# Fitting a nanobody to a DUF5004 domain

A surface that mixes greasy and acidic side chains poses a chemical problem. Covering hydrocarbon is usually favorable, but covering a carboxylate strips away water that the binder may have to replace with hydrogen bonds. This site, on a DUF5004 domain-containing protein from Cytophagales, has both: methionines, leucines and phenylalanines bordered by aspartate and glutamate. All structures here are computer models, and all binding effects are predictions drawn from them, not measurements.

Target: MNKILMVLLFCLPILVNAQKINKSDIIGTWTAIDGKITSTGLPADVKQMMTLMIDGFKESTWTFNENGTFRIKFKENLSPLMKEMKFLDNKLWKFNDSISQIRIGTKEDNYYHLVLTAKQANSGMIVYFSDTPIYLTLKKR

Starting nanobody: QVQLVESGGALVQPGGSLRLSCAASGFTSRFFYMRWYRQAPGKEREWVAGMFNPASSTSYEDSVKGRFTISRDDARNTVYLQMNSLKPEDTAVYYCNVYTRNEYWGQGTQVTVSS

Backbone model:
Amino acid sequence: MNKILMVLLFCLPILVNAQKINKSDIIGTWTAIDGKITSTGLPADVKQMMTLMIDGFKESTWTFNENGTFRIKFKENLSPLMKEMKFLDNKLWKFNDSISQIRIGTKEDNYYHLVLTAKQANSGMIVYFSDTPIYLTLKKR
Amino acid sequence: QVQLVESGGALVQPGGSLRLSCAASGFTSRFFYMRWYRQAPGKEREWVAGMFNPASSTSYEDSVKGRFTISRDDARNTVYLQMNSLKPEDTAVYYCNVYTRNEYWGQGTQVTVSS
């Protein structure tokens, strides 16, 4: 939040710790403003698929409600692949503070639909996908 | 950790059919991209087909389109490659592969198409 300001103002051993993201930081509504592939040298078919995913997620609205419900709304005019990603909507979410992990799914499947590692960003949050080589940059609305 | 085990490779005649299986375990979510590769003697490993889980989206290398079909059985956590109208040039070791944050390969299964 104001890590730089806190460090500058106090001149204290208020440690410049990497700011840990917590559940209260995640609650709210976010817009996916950008995405990146995290690996280099990907085979052409993998790069193509990851690019389609990133393009499809751009401008999507992610809502993490305090009551544990999750909504995602995709932009219009999605590719056939990304139309199938609507399966992520109307789910539950939970957060593991110790590993900064967001899990999205159902109680039945132990929140297995999508697993993310969240990191604080300057103007939002970065979410790394656990099982594909992409991350998204989310900005709070 | 991710583990992939292929099976179903065999000797078949030209024009024949074969189904390969890839049993997968160790994923943390349903959100991964599973692929089939093959390596013929003296050649580079080449991509054959891909399937994005959890969606049903599939893609194929041009030379196998219409002959090969990738599919999955979520109950068995298994991805299949149905190979029809097999040709001698389909002879190769077939591998399943997944890209997560890391790349994982199976051990391979030999397919030989020969009269």

Numbering runs sequentially along each chain, without an antibody scheme. Each round mutates the incumbent, the best nanobody so far.

## Across the binding loops

Round 1. Adding F52P, Y99H and T100P to the binder should make binding much weaker. In the incumbent, CDR2's F52 lies against target M49, M53, L81 and M85, while CDR3's Y99 covers target L42, P43 and V46 and T100 meets target D131. The variant has no reliable pose, so backbone strain from the prolines is only a guess.

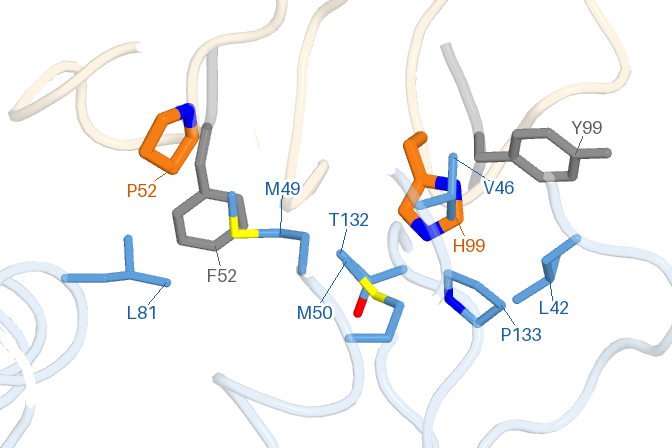
Y99H and F52P, overlaid on the earlier pose near target L42, V46 and M49, with old side chains gray, new ones orange and target residues blue. Each close-up shows one of several predicted models, with close polar atoms joined by dashes; only those that persist from model to model count as bonds in the text.

Round 2. Relative to the incumbent, Y33K, R35K and S57D weaken the predicted interaction. In CDR1, K35 keeps the salt bridge to target D45, but K33 only grazes D45 and M49, where tyrosine hydrogen-bonded and packed. CDR2's D57 gives up serine's hydrogen bond to target E84 and sits against nonpolar M49 and L81, probably poor company for a charge.

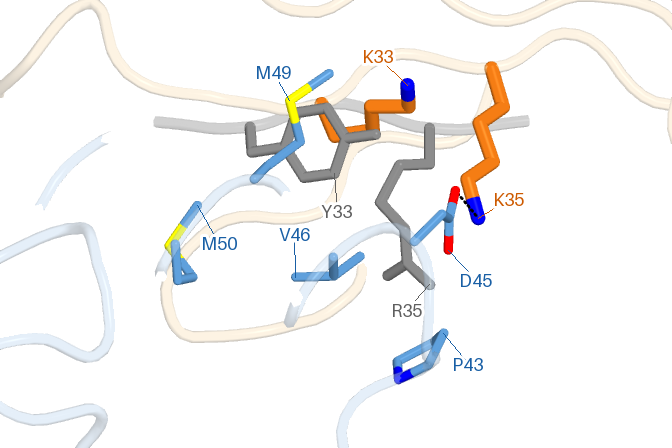
Y33K and R35K beside target D45, V46 and M49.

Round 3. A55L is a predicted gain for binding. In CDR2, alanine touches only target E84, whereas leucine also reaches M85, plausibly burying more hydrophobic surface. A55L joins the incumbent.

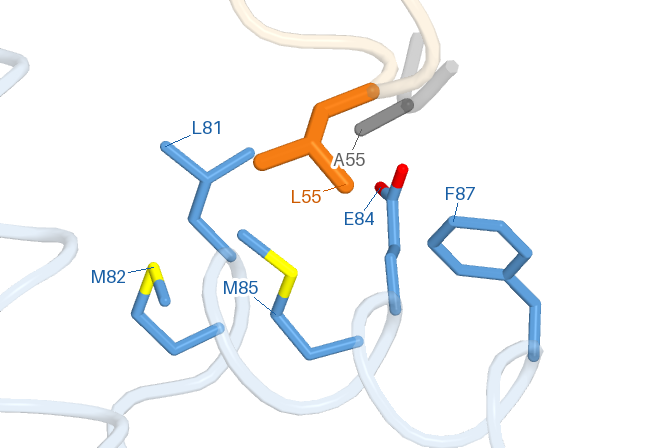
A55L near target L81, E84 and M85.

## CDR1 and the hydrophobic pocket

Round 4. After F31V, Y99W and T100H, the binder is expected to show a large loss in affinity. CDR1's F31 occupies a pocket of target M53, M85, F87, L88, L114 and F129, and the smaller valine retains only M85, F87 and L114. Binder W99 shifts toward target P133, and H100 hydrogen-bonds to D131. The emptier pocket is one suspect among several.

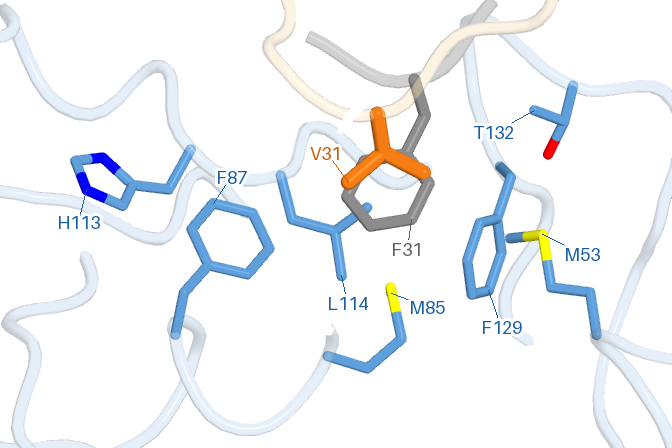
F31V among target M53, M85, F87 and L114.

Round 5. F31L, F52L and S56Y versus the incumbent: stronger, by prediction. Binder L31 still spans target M53, M85, L114 and F129, and L52 keeps M49 and M53. CDR2's Y56 preserves a backbone hydrogen bond to target E84 and adds packing there. Leucine may suit the flexible methionines, but the credit cannot be divided. All three carry forward.

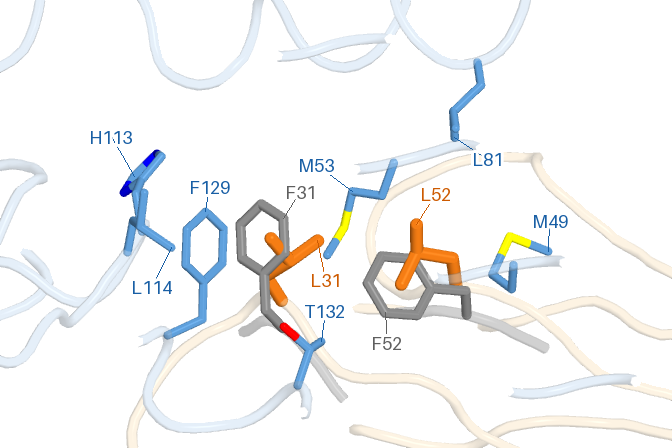
F31L and F52L near target M49, M53, L114 and F129.

Round 6. In this model, L31E, Y56M and T100E appear to leave the binder far worse at binding. No dependable pose emerges. The incumbent's geometry suggests that one glutamate would be buried in the greasy pocket and the other repelled by target D131.

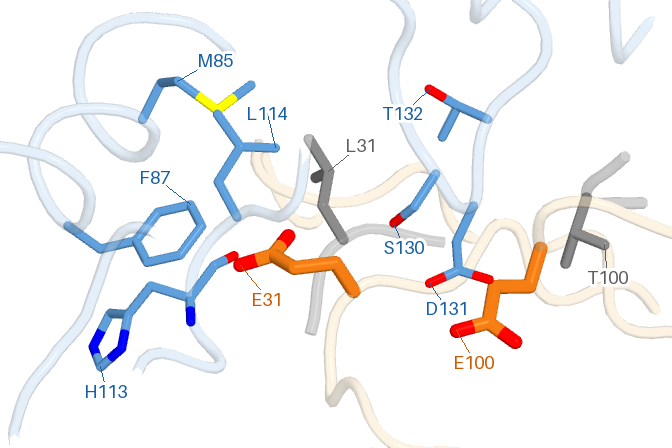
L31E and T100E, overlaid on the earlier pose near target M85, L114 and D131.

Round 7. Adding L31V alone should weaken binding. Leucine reaches target M53, M85, L114 and F129, while valine holds no consistent contact here. Shorter by a carbon and branched near the backbone, it probably fills the pocket less well.

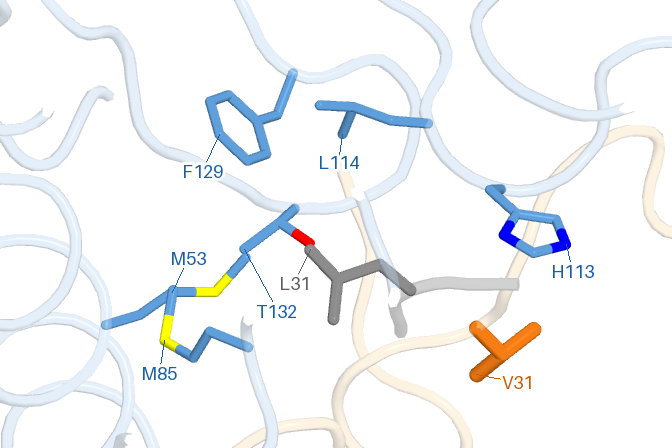
L31V near target M53, M85, L114 and F129.

## The rim of the site

Round 8. Relative to the incumbent, Y33S, L55Y and Y99F make the predicted interaction much weaker. Serine removes the ring that covered target V46 and M49, tyrosine adds bulk beside M85, and phenylalanine drops a hydroxyl near P43. Without a trustworthy pose, the cause stays open.

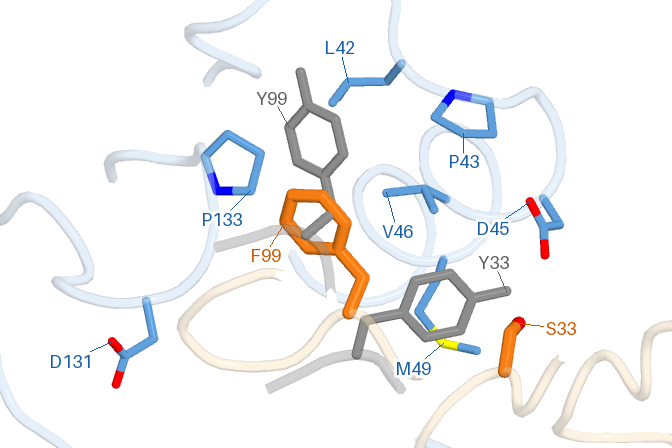
Y99F and Y33S near target L42, P43, D45 and V46.

Round 9. F27H, L55T and T100Q together are a large predicted loss for binding. CDR1's H27 and CDR3's Q100 gain hydrogen bonds to target Y112 and D131, respectively. However, binder T55 keeps only target M85 where leucine also covered E84 and F87, and T28 loses contacts. The new bonds apparently do not compensate.

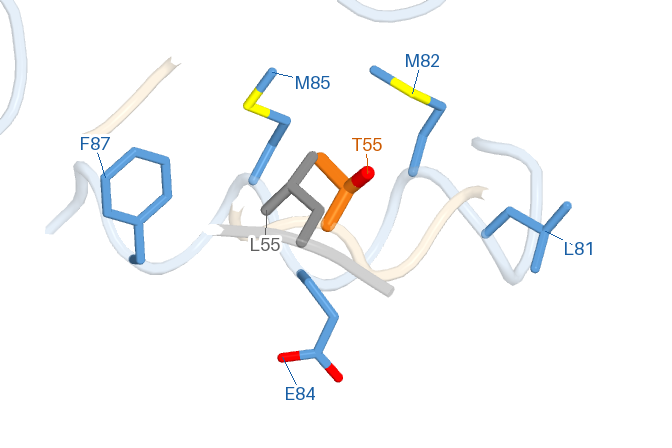
L55T beside target E84, M85 and F87.

Round 10. After T28I and Y99W, the binder should gain affinity over the incumbent. CDR1's I28 keeps threonine's contacts with target V115, S130 and D131. Tryptophan extends the packing on target L42 and P43 to V46 and P133, a plausible benefit of its broader ring, though neither mutation is tested alone. Both are kept.

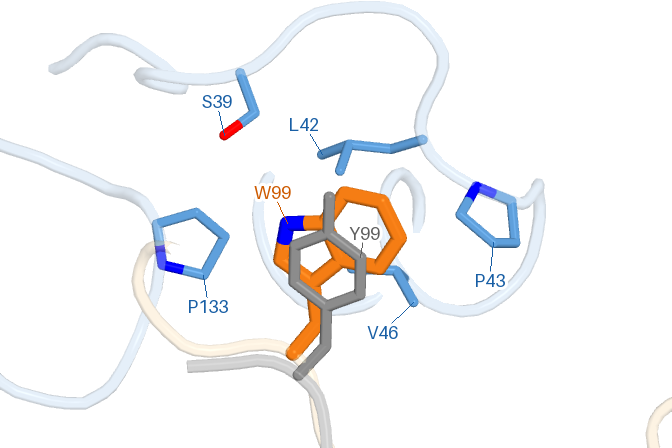
Y99W near target L42, P43, V46 and P133.

Round 11. L31V and Y33L versus the incumbent: predicted to be far weaker. The pair shortens the pocket side chain and removes the hydroxyl that bonded to target D45. The pose is too uncertain to show what replaces those contacts.

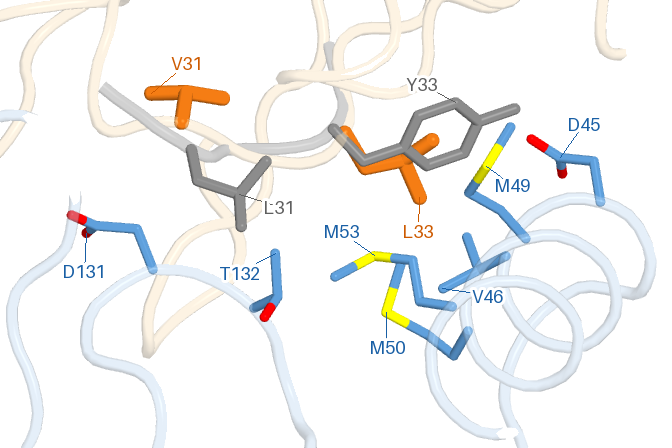
L31V and Y33L, overlaid on the earlier pose near target D45, V46 and M53.

## CDR3 and its neighbors

Round 12. In this model, T100H appears to leave the binder much worse at binding. Histidine hydrogen-bonds to target D131, where threonine simply packed, but binder I28 comes away from target V115 and S130. In this background, the larger side chain may force a costly shift of CDR1.

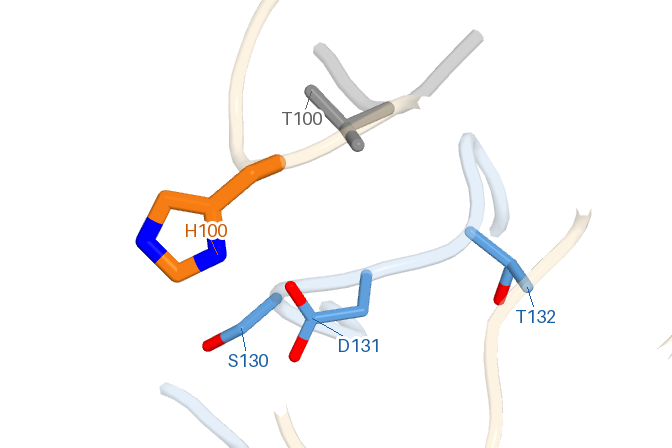
T100H beside target S130, D131 and T132.

Round 13. Adding L31V and T100H should make binding much weaker. Binder V31 touches the pocket but misses target M53, and H100 again bonds to D131 as I28 slips. T100H alone already brings a large predicted loss, so valine's share is unclear.

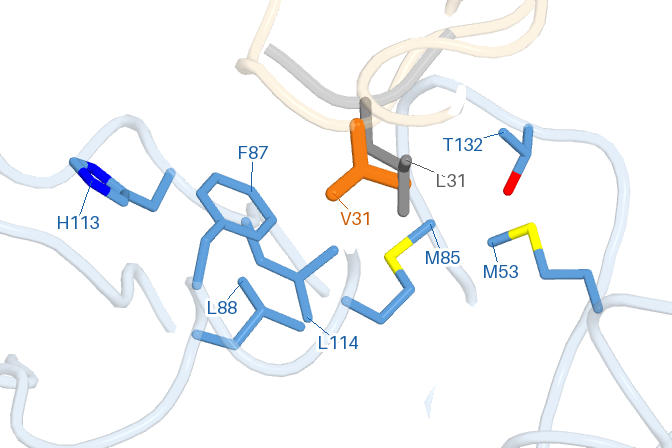
L31V near target M53, M85, F87 and L114.

Round 14. Relative to the incumbent, P54H, Y56K and W99Q greatly weaken the modelled interaction. CDR2's H54 meets target F87 as proline did, but K56 loses the backbone bond to E84 and forms no lasting salt bridge. Binder Q99 gives up target P43 and P133, suggesting that a slim polar chain covers this patch poorly.

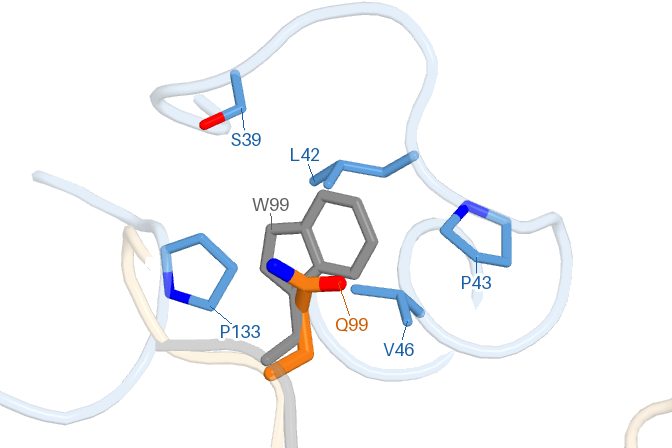
W99Q near target L42, P43, V46 and P133.

## The helical face

Round 15. L31V with Y56S is a predicted loss for binding. Valine trades target F129 for F87. Binder S56 still hydrogen-bonds to target E84, but neighboring S57 no longer does. The result resembles that of L31V alone, so it says little about serine.

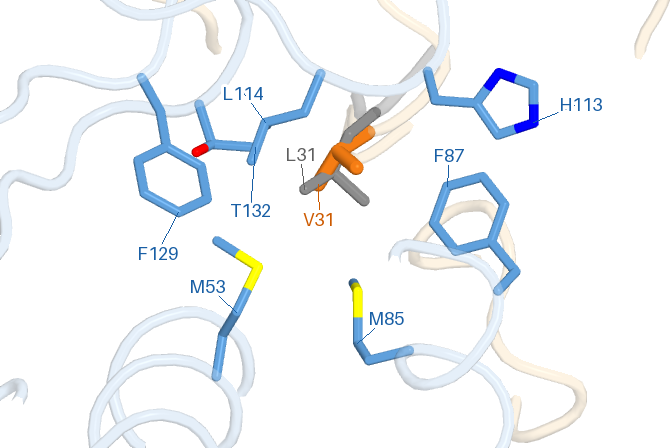
L31V among target M53, M85, F87 and F129.

Round 16. After L31S, R35S and L55M, the binder is expected to lose substantial affinity, and it finds no convincing pose. The serines remove the pocket leucine and the salt bridge to target D45, while methionine replaces the leucine against L81 and M85. Their separate effects are unknown.

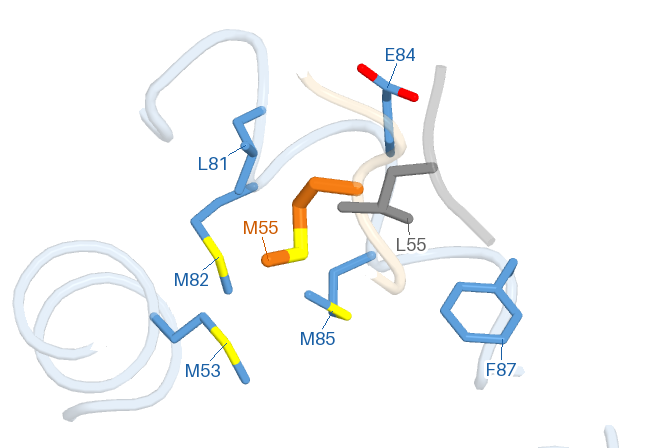
L55M, overlaid on the earlier pose near target L81, E84 and M85.

Round 17. Y33L, R35M and T100H versus the incumbent: stronger in the model. The hydrogen bond and salt bridge to target D45 disappear. Instead, binder L33 packs against target V46, M50 and P133 and makes a backbone hydrogen bond with D131. Binder M35 covers target P43 and V46, and H100 bonds to D131. Given round 12, the mutations probably cooperate, with the nonpolar pair permitting a fit that accommodates histidine. All three are retained.

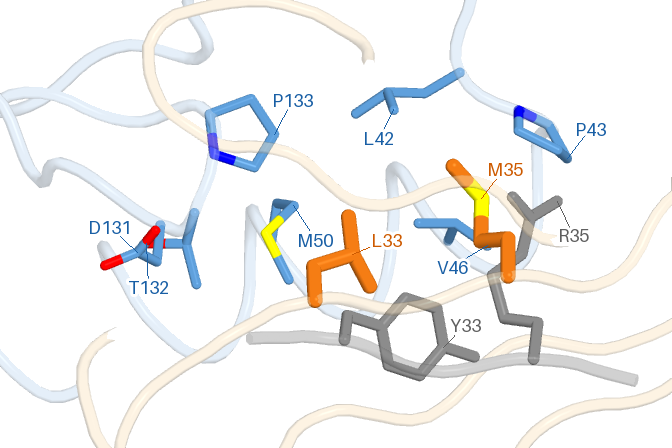
Y33L and R35M near target P43, V46, M50 and P133.

## What the target asks of a binder

The best design overall, predicted to bind far better than the start, carries T28I, F31L, Y33L, R35M, F52L, A55L, S56Y, Y99W and T100H.

Final nanobody: QVQLVESGGALVQPGGSLRLSCAASGFISRLFLMMWYRQAPGKEREWVAGMLNPLYSTSYEDSVKGRFTISRDDARNTVYLQMNSLKPEDTAVYYCNVWHRNEYWGQGTQVTVSS

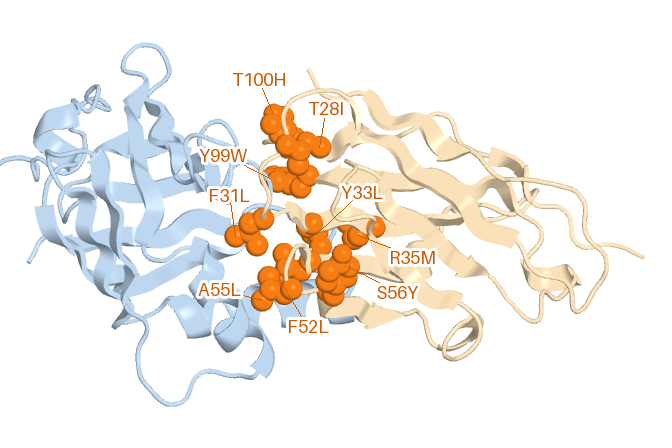
The final complex, with the target pale blue, the binder pale orange and side chains that differ from the start as orange spheres.

The predictions favor broad hydrophobic coverage. Binder position 31 suits leucine, which reaches target M53, M85, L114 and F129. Leucines at 52 and 55 cover the helical methionines, with the clearest evidence at 55. Tryptophan at 99 lies against target P133 and its neighbors, although its credit is shared.

The favored polar anchors lie along the target's loops and strand edge. Binder residues 29 to 31, 33 and 101 make backbone hydrogen bonds with target Y112, H113, S130 or D131, and the S29 and H100 side chains also bond to D131. Pairing a charge with target D45 appears dispensable when L33, M35 and H100 arrive together.

The predictions argue against valine or polar residues at binder position 31, and against H100 while Y33 and R35 remain. More tentatively, since those mutations came in groups, they also disfavor new prolines in the loops, charges against nonpolar patches, and polar replacements for L55 or W99.